Designing a minibinder against a DUF1573 domain-containing protein

The site on this Bacteroidota DUF1573 domain-containing protein posed a problem of mixed chemistry. Basic and aromatic side chains lay together on its strands, beside a loop carrying acidic residues and a histidine, and a helical binder of 64 residues had to suit both surfaces.

The target sequence, possibly one domain of the protein, was: MRYTIFTLLLTGTILLQPAIAQESVVETNDYKISYELQDCHDIVNGMHRSYALVTFENKTNEEVTIFFDLEKYRNGVCRSCNNEDNGLHHSIILSSLETITGTCETSEPFLRVFNKHLDLDNHSTLTDLKFTNIELK

The starting binder was: QEFDDGEDEEIVQAAVNSPDPDDYLDEFLRANGGRFSAAQIQRIMFYFERAQREREEDDDDEEQ

Predicted starting complex, target first:
Amino acid sequence: MRYTIFTLLLTGTILLQPAIAQESVVETNDYKISYELQDCHDIVNGMHRSYALVTFENKTNEEVTIFFDLEKYRNGVCRSCNNEDNGLHHSIILSSLETITGTCETSEPFLRVFNKHLDLDNHSTLTDLKFTNIELK
Amino acid sequence: QEFDDGEDEEIVQAAVNSPDPDDYLDEFLRANGGRFSAAQIQRIMFYFERAQREREEDDDDEEQ
Repeated sequence: MRYTIFTLLLTGTILLQPAIAQESVVETNDYKISYELQDCHDIVNGMHRSYALVTFENKTNEEVTIFFDLEKYRNGVCRSCNNEDNGLHHSIILSSLETITGTCETSEPFLRVFNKHLDLDNHSTLTDLKFTNIELK
Repeated sequence: QEFDDGEDEEIVQAAVNSPDPDDYLDEFLRANGGRFSAAQIQRIMFYFERAQREREEDDDDEEQ
């Protein structure tokens, strides 16, 4: 006699929401640094790779320079920790309230950190990415 | 500029001998990938992975 019970069971379907893929790494009242693993496909050159794409956010109303150490861990070993000349120490300038996000095309190495090849048997992969010794000036 | 296909081993060794081999190769291919065929790029990446495994196996040997 009643079909309303059947309809109530269908209301249990999951509301599809975009998954939050971005991970917060460091956040204060003045800045946020985070990254997200993304697949990047260069069809012309046949390169299919995964990267950590890094986001820097200036939460202040002033131009800042964020100085930081980029600690890249591959199979649990920090590969940048002993490369003080060009691998460990970095800085980025952000205008008032500016957010900068790395892309698959970004040239800056600290905005696009290699993880792994998608179509090969990888010897190693990115196991952690840390931002340490952070200073705002 | 044309690259000779015989340069694959030089590229692989430069990457393997760097402080961060995976990062070196990624940066190199990004800067130079348009100068190689897709087949040569795949070959470089394959030899790179093999060279890294061979190095790690040699370094894991126990001293007596």

No measured affinities support what follows; structures and outcomes alike are predictions. At the start, the binder's second helix and the loop before it faced the basic patch, while its third helix ran past the target loop from Asp119 to His123. Each design was made from the best one so far, called the template.

1. L29Y + G34H + A38Y brought a large predicted loss. In the second helix, Leu29 had rested against target Met47, while binder Gly34 and Ala38 had only grazed the region around target Asn45. The variant could not be placed reliably. Larger rings may have crowded this region, but no single edit could be blamed, and the template stayed.

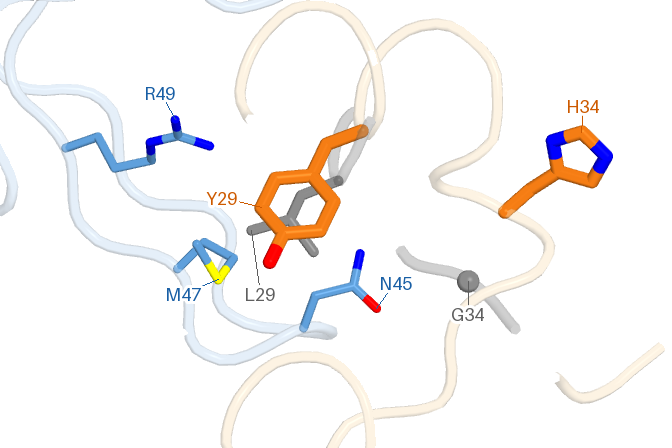
L29Y and G34H are shown near target Asn45, Met47 and Arg49, with old side chains in gray, new ones in orange and target residues in blue. Each close-up shows one of several predicted models, with close polar atoms joined by dashes; a bond that most other predictions lack is treated as absent in the text.

2. D22L + D23Y + E49R ranked far worse. In the second helix, Asp22 had hydrogen-bonded to target Ser124, and Asp23 had formed salt bridges with target Lys72 and Arg74. Glu49, in the third helix, had bonded to the backbone of target His123. No dependable binding arrangement emerged, plausibly because the replacements could not do the work of these carboxylates.

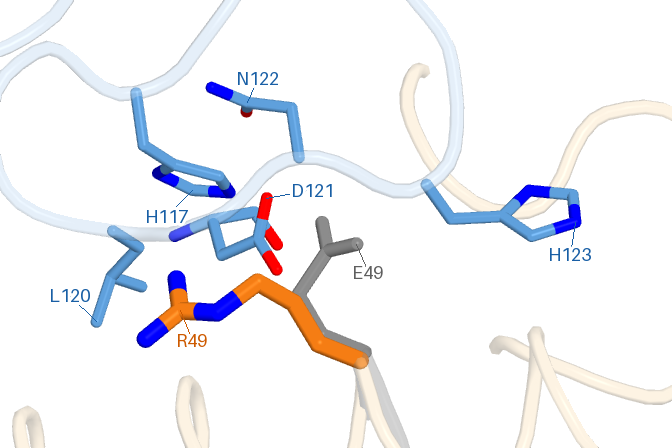
E49R is overlaid on the earlier design's pose, near target His117, Leu120 and His123.

3. With E27D + E49D + E56K, predicted affinity decreased. Binder position 27 remained at the fringe, by target Pro109. In the third helix, the shorter Asp49 scarcely reached target His123, and Lys56 lost the glutamate's hydrogen bond to it. Hydrogen bonds to target Asp119 and Asp121 also disappeared, suggesting a looser hold on that whole loop. These edits were dropped.

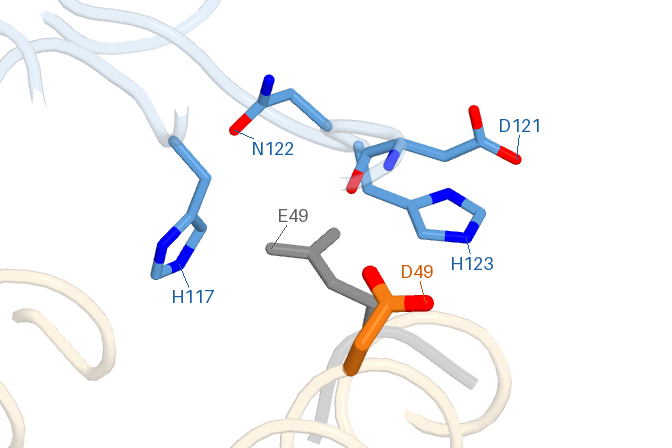
E49D is shown with target His117, Asp121, Asn122 and His123.

4. L29R + A38S + F46A was much less likely to bind, by the model. Binder Leu29 had leaned on target Met47, whereas third-helix Ala38 and Phe46 had made only glancing contact. An arginine beside that methionine and near target Arg49 may have been unwelcome, although the combined edits and an uncertain placement left the cause open.

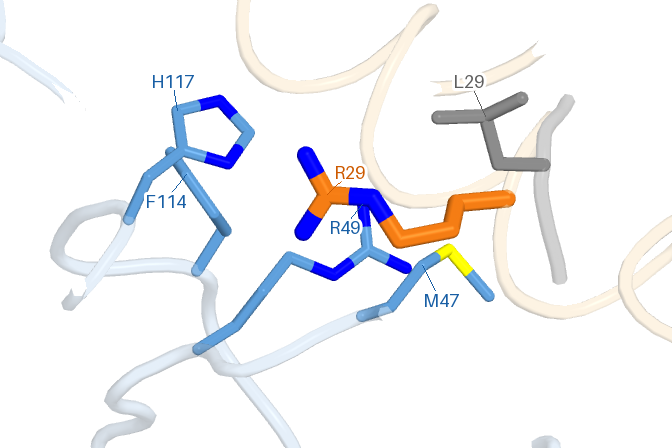
L29R is overlaid on the earlier design's pose, near target Met47, Arg49 and Phe114.

5. D20E produced a predicted gain. In the loop before the second helix, Asp20 had paired with target Lys72 and Arg74. Glu20 kept the Lys72 bridge, reached target Ser80 and hydrogen-bonded to target Asn83. Meanwhile, Arg74 paired with binder Asp22 instead of Asp20 and Asp23, and binder Gln42 lost its bond to target Asp119. The extra methylene probably let the same charge reach more partners. This design became the template.

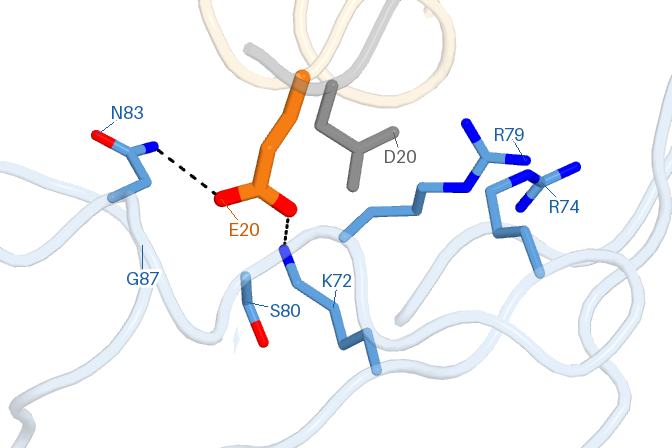
D20E is shown among target Lys72, Arg74, Arg79, Ser80 and Asn83.

6. E56H left predicted affinity about the same. Glu56, in the third helix, had hydrogen-bonded to target His123, which the new histidine only brushed. That bond apparently contributed little, as is common where water competes for polar groups. The template kept Glu56.

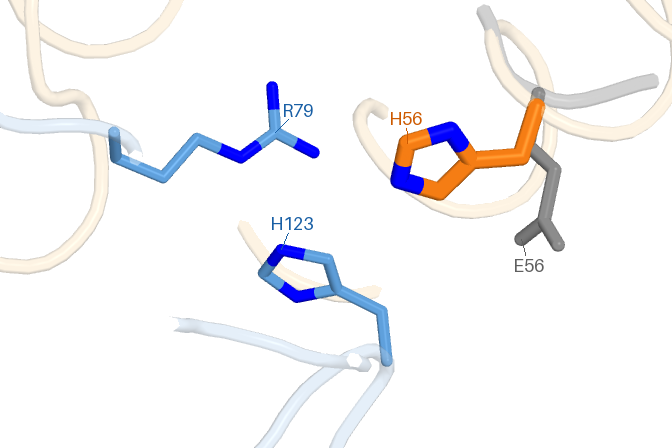
E56H is shown with target Arg79 and His123.

7. F36S ranked worse. In the loop between the second and third helices, both phenylalanine and serine made only marginal contact with target Asn45, so the local contacts did not explain the result. Farther away, binder Glu56 stopped resting on target His123. The ring may have supported the binder's own fold, and it was retained.

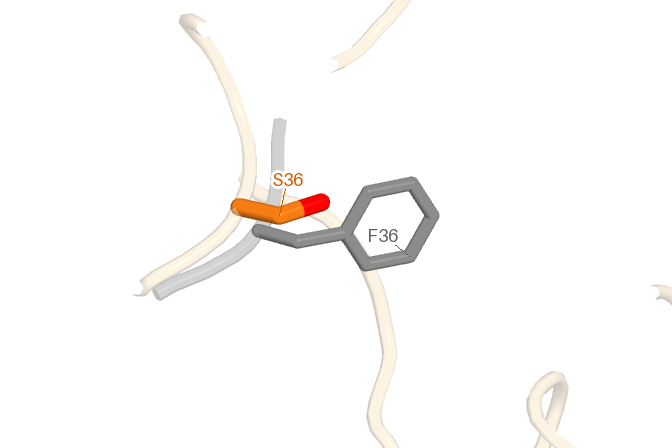
F36S is shown with no target residue close enough to be drawn.

8. E27L made no appreciable difference to the ranking. In this template, second-helix Glu27 lay against target Pro109, and leucine did likewise. The contact seemed indifferent to whether the side chain was acidic or hydrophobic, and the edit was not kept.

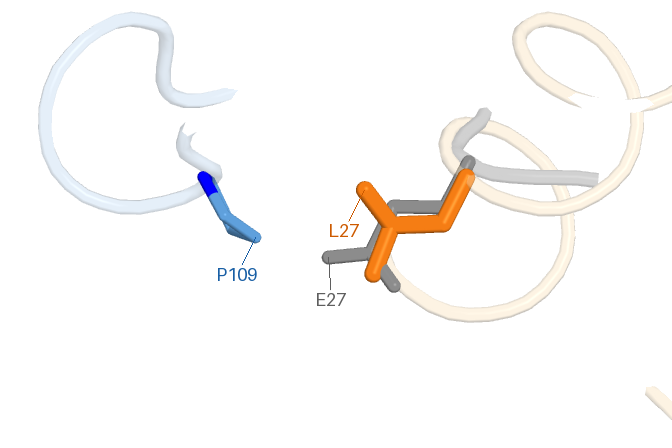
E27L is shown beside target Pro109.

9. After P19R, the binder was about as likely to bind, by the model. This loop position still touched target Asn83, and arginine added a hydrogen bond to the backbone of target Asn82. Binder Arg30 also bonded to the backbone of target Ser107. Losing proline's rigidity perhaps offset these additions, and Pro19 stayed.

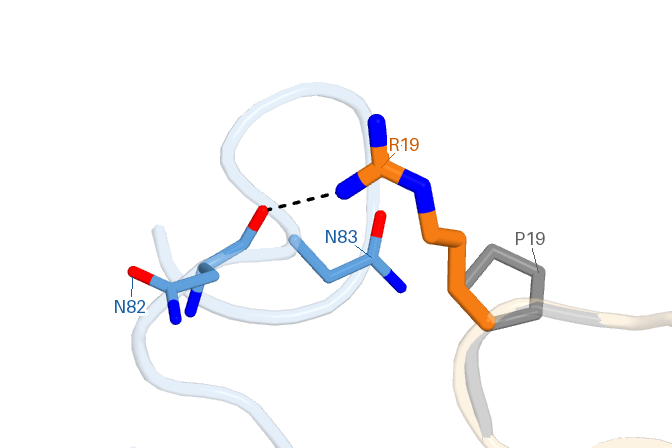
P19R is shown with target Asn82 and Asn83.

10. D23S caused a large decrease in predicted affinity. Asp23, in the second helix, had formed a salt bridge with target Lys72, and with serine there the model found no trustworthy placement. Because the edit came alone, it singled out this position. A short, neutral hydroxyl presumably could not replace a negative charge facing the basic patch.

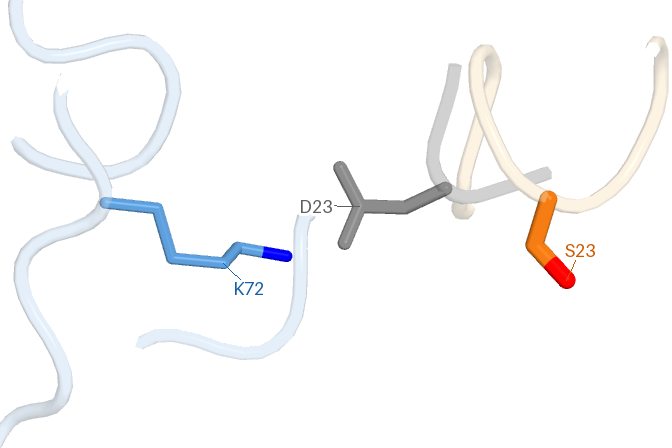
D23S is shown beside target Lys72.

11. D22E + L29Y + I41A gave a predicted loss. Binder Glu22 kept its hydrogen bond to target Ser124, but the salt bridge with target Arg74 passed to binder Asp23. In the third helix, Ala41 still touched target Met47 but lost isoleucine's contact with target Asn45. Either change could have mattered. Binder Tyr29 lay against Met47 as leucine had, so a ring could fit there, at least alongside these edits.

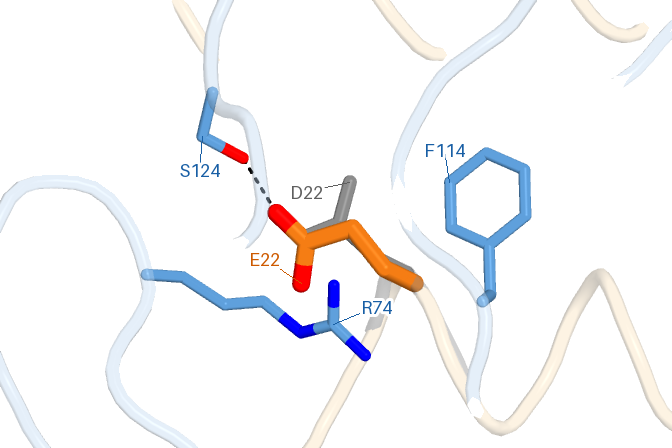
D22E is shown with target Arg74, Phe114 and Ser124.

12. With E27S + Q42R + M45I, predicted affinity increased. In the third helix, Arg42 traded glutamine's hydrogen bond to the backbone of target Gly46 for a salt bridge with target Asp119. Binder Ile45 kept methionine's contact with target His117 but not with Met47 or Leu120, and binder Ser27 let go of target Pro109. The new charge pair was a plausible cause, though not isolated here. All three edits entered the template.

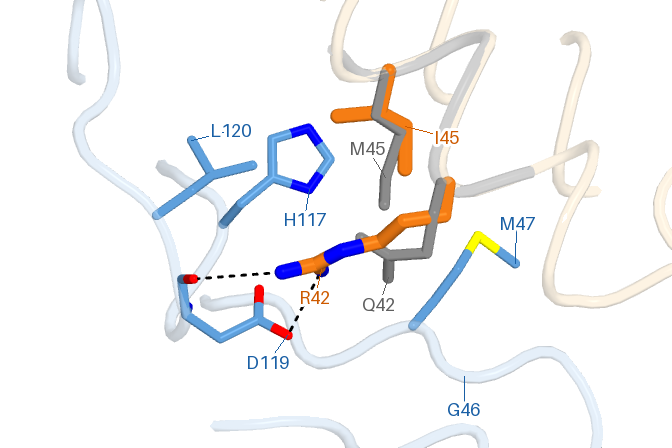
M45I and Q42R are shown with target Gly46, Met47, His117, Asp119 and Leu120.

13. R42L made binding less likely, by the model. Leucine gave up the salt bridge to target Asp119 and found no lasting contact in its place. This single edit supported the inference that the third helix benefited from a positive charge here, and Arg42 stayed.

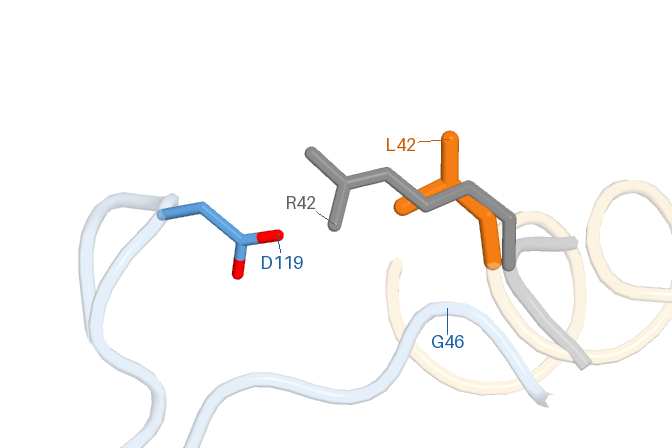
R42L is shown with target Gly46 and Asp119.

14. G33K ranked about level with the template. Late in the second helix, Gly33 had hardly reached target Asn45, whereas lysine paired with target Asp42 and lay against target Met47. The cost of ordering and desolvating a flexible side chain may have cancelled the benefit. The edit was not carried forward.

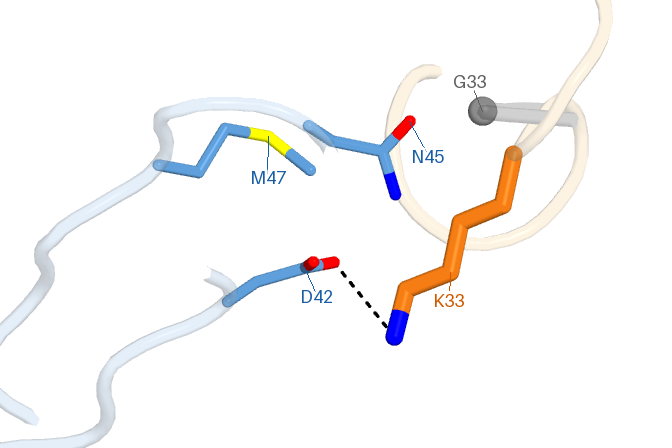
G33K is shown with target Asp42, Asn45 and Met47.

15. P19W + P21Y + E49I led to a large predicted loss. Binder Trp19 lost proline's contact with target Asn83, and position 21 had no stable partner before or after. Binder Ile49 touched target His117 but could not reproduce glutamate's hydrogen bonds to target His123. The binder shifted, and its Glu20 parted from target Lys72, Ser80 and Asn83. Both polar regions were disturbed, so the blame could not be apportioned.

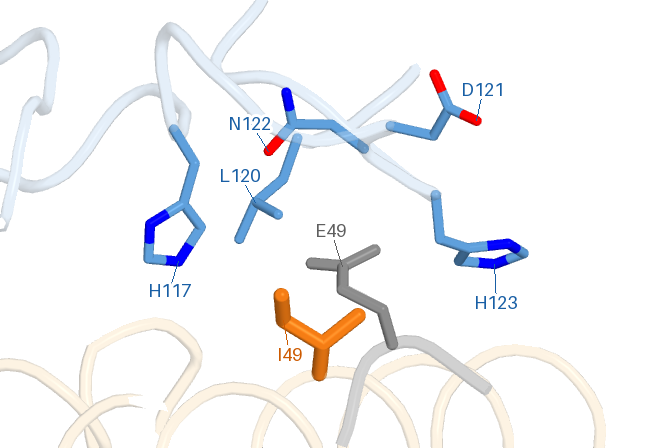
E49I is shown near target His117, Leu120 and His123.

16. For P21F + F36Y + R42Q, predicted affinity decreased sharply. Binder Pro21, at the start of the second helix, and Phe36, in the following loop, had made little or no target contact, while Arg42 had paired with target Asp119. The variant had no reliable placement. Losing that charge and disturbing the binder's shape were both possible causes, and the template stood.

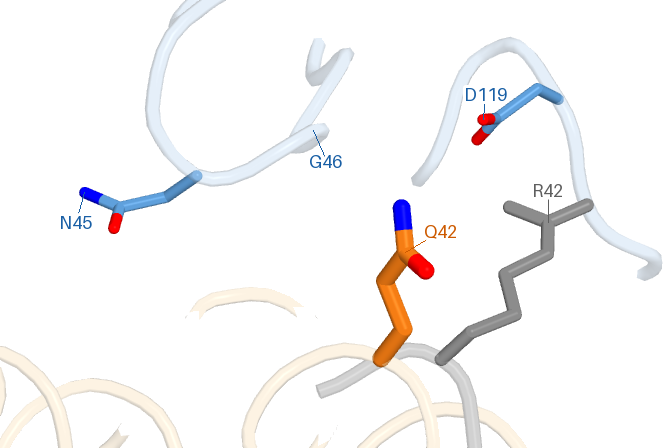
R42Q is shown with target Asn45, Gly46 and Asp119.

The best overall was design 12, which carried D20E + E27S + Q42R + M45I. It ranked far better than the start, and its interface was predicted with confidence.

Its sequence was: QEFDDGEDEEIVQAAVNSPEPDDYLDSFLRANGGRFSAAQIRRIIFYFERAQREREEDDDDEEQ

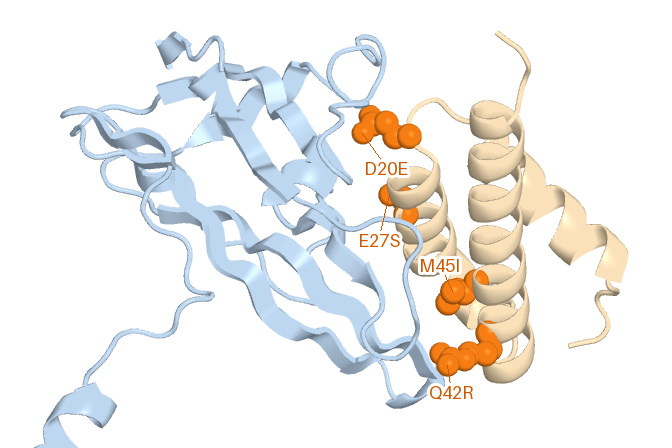
The whole final complex is shown with the target in pale blue, the binder in pale orange and side chains that differ from the start as orange spheres.

Against the target's basic patch, the predictions favored a cluster of binder acids: Glu20 and Asp23 facing Lys72, Asp22 facing Arg74, and the untested Asp26 facing Arg49 and Tyr51. Single edits supported the longer acid at position 20 and a carboxylate at 23. Along the third helix, the predictions favored Arg42 opposite target Asp119. Binder Glu49, Gln52 and Arg53 supplied polar contacts to target Asp121 and His123, although Glu49 was only changed in combination and the other two never were. Hydrophobic Leu29, Ile41 and Ile45 on the binder covered target Met47 and His117.

The predictions argued against stripping the acidic cluster, neutralizing binder position 42 or reducing Phe36 to serine, and more tentatively against replacing Glu49. Extra contacts from binder positions 19 and 33 brought no predicted gain. What the model favored was complementary charge, on side chains of suitable length, on either side of a small hydrophobic patch.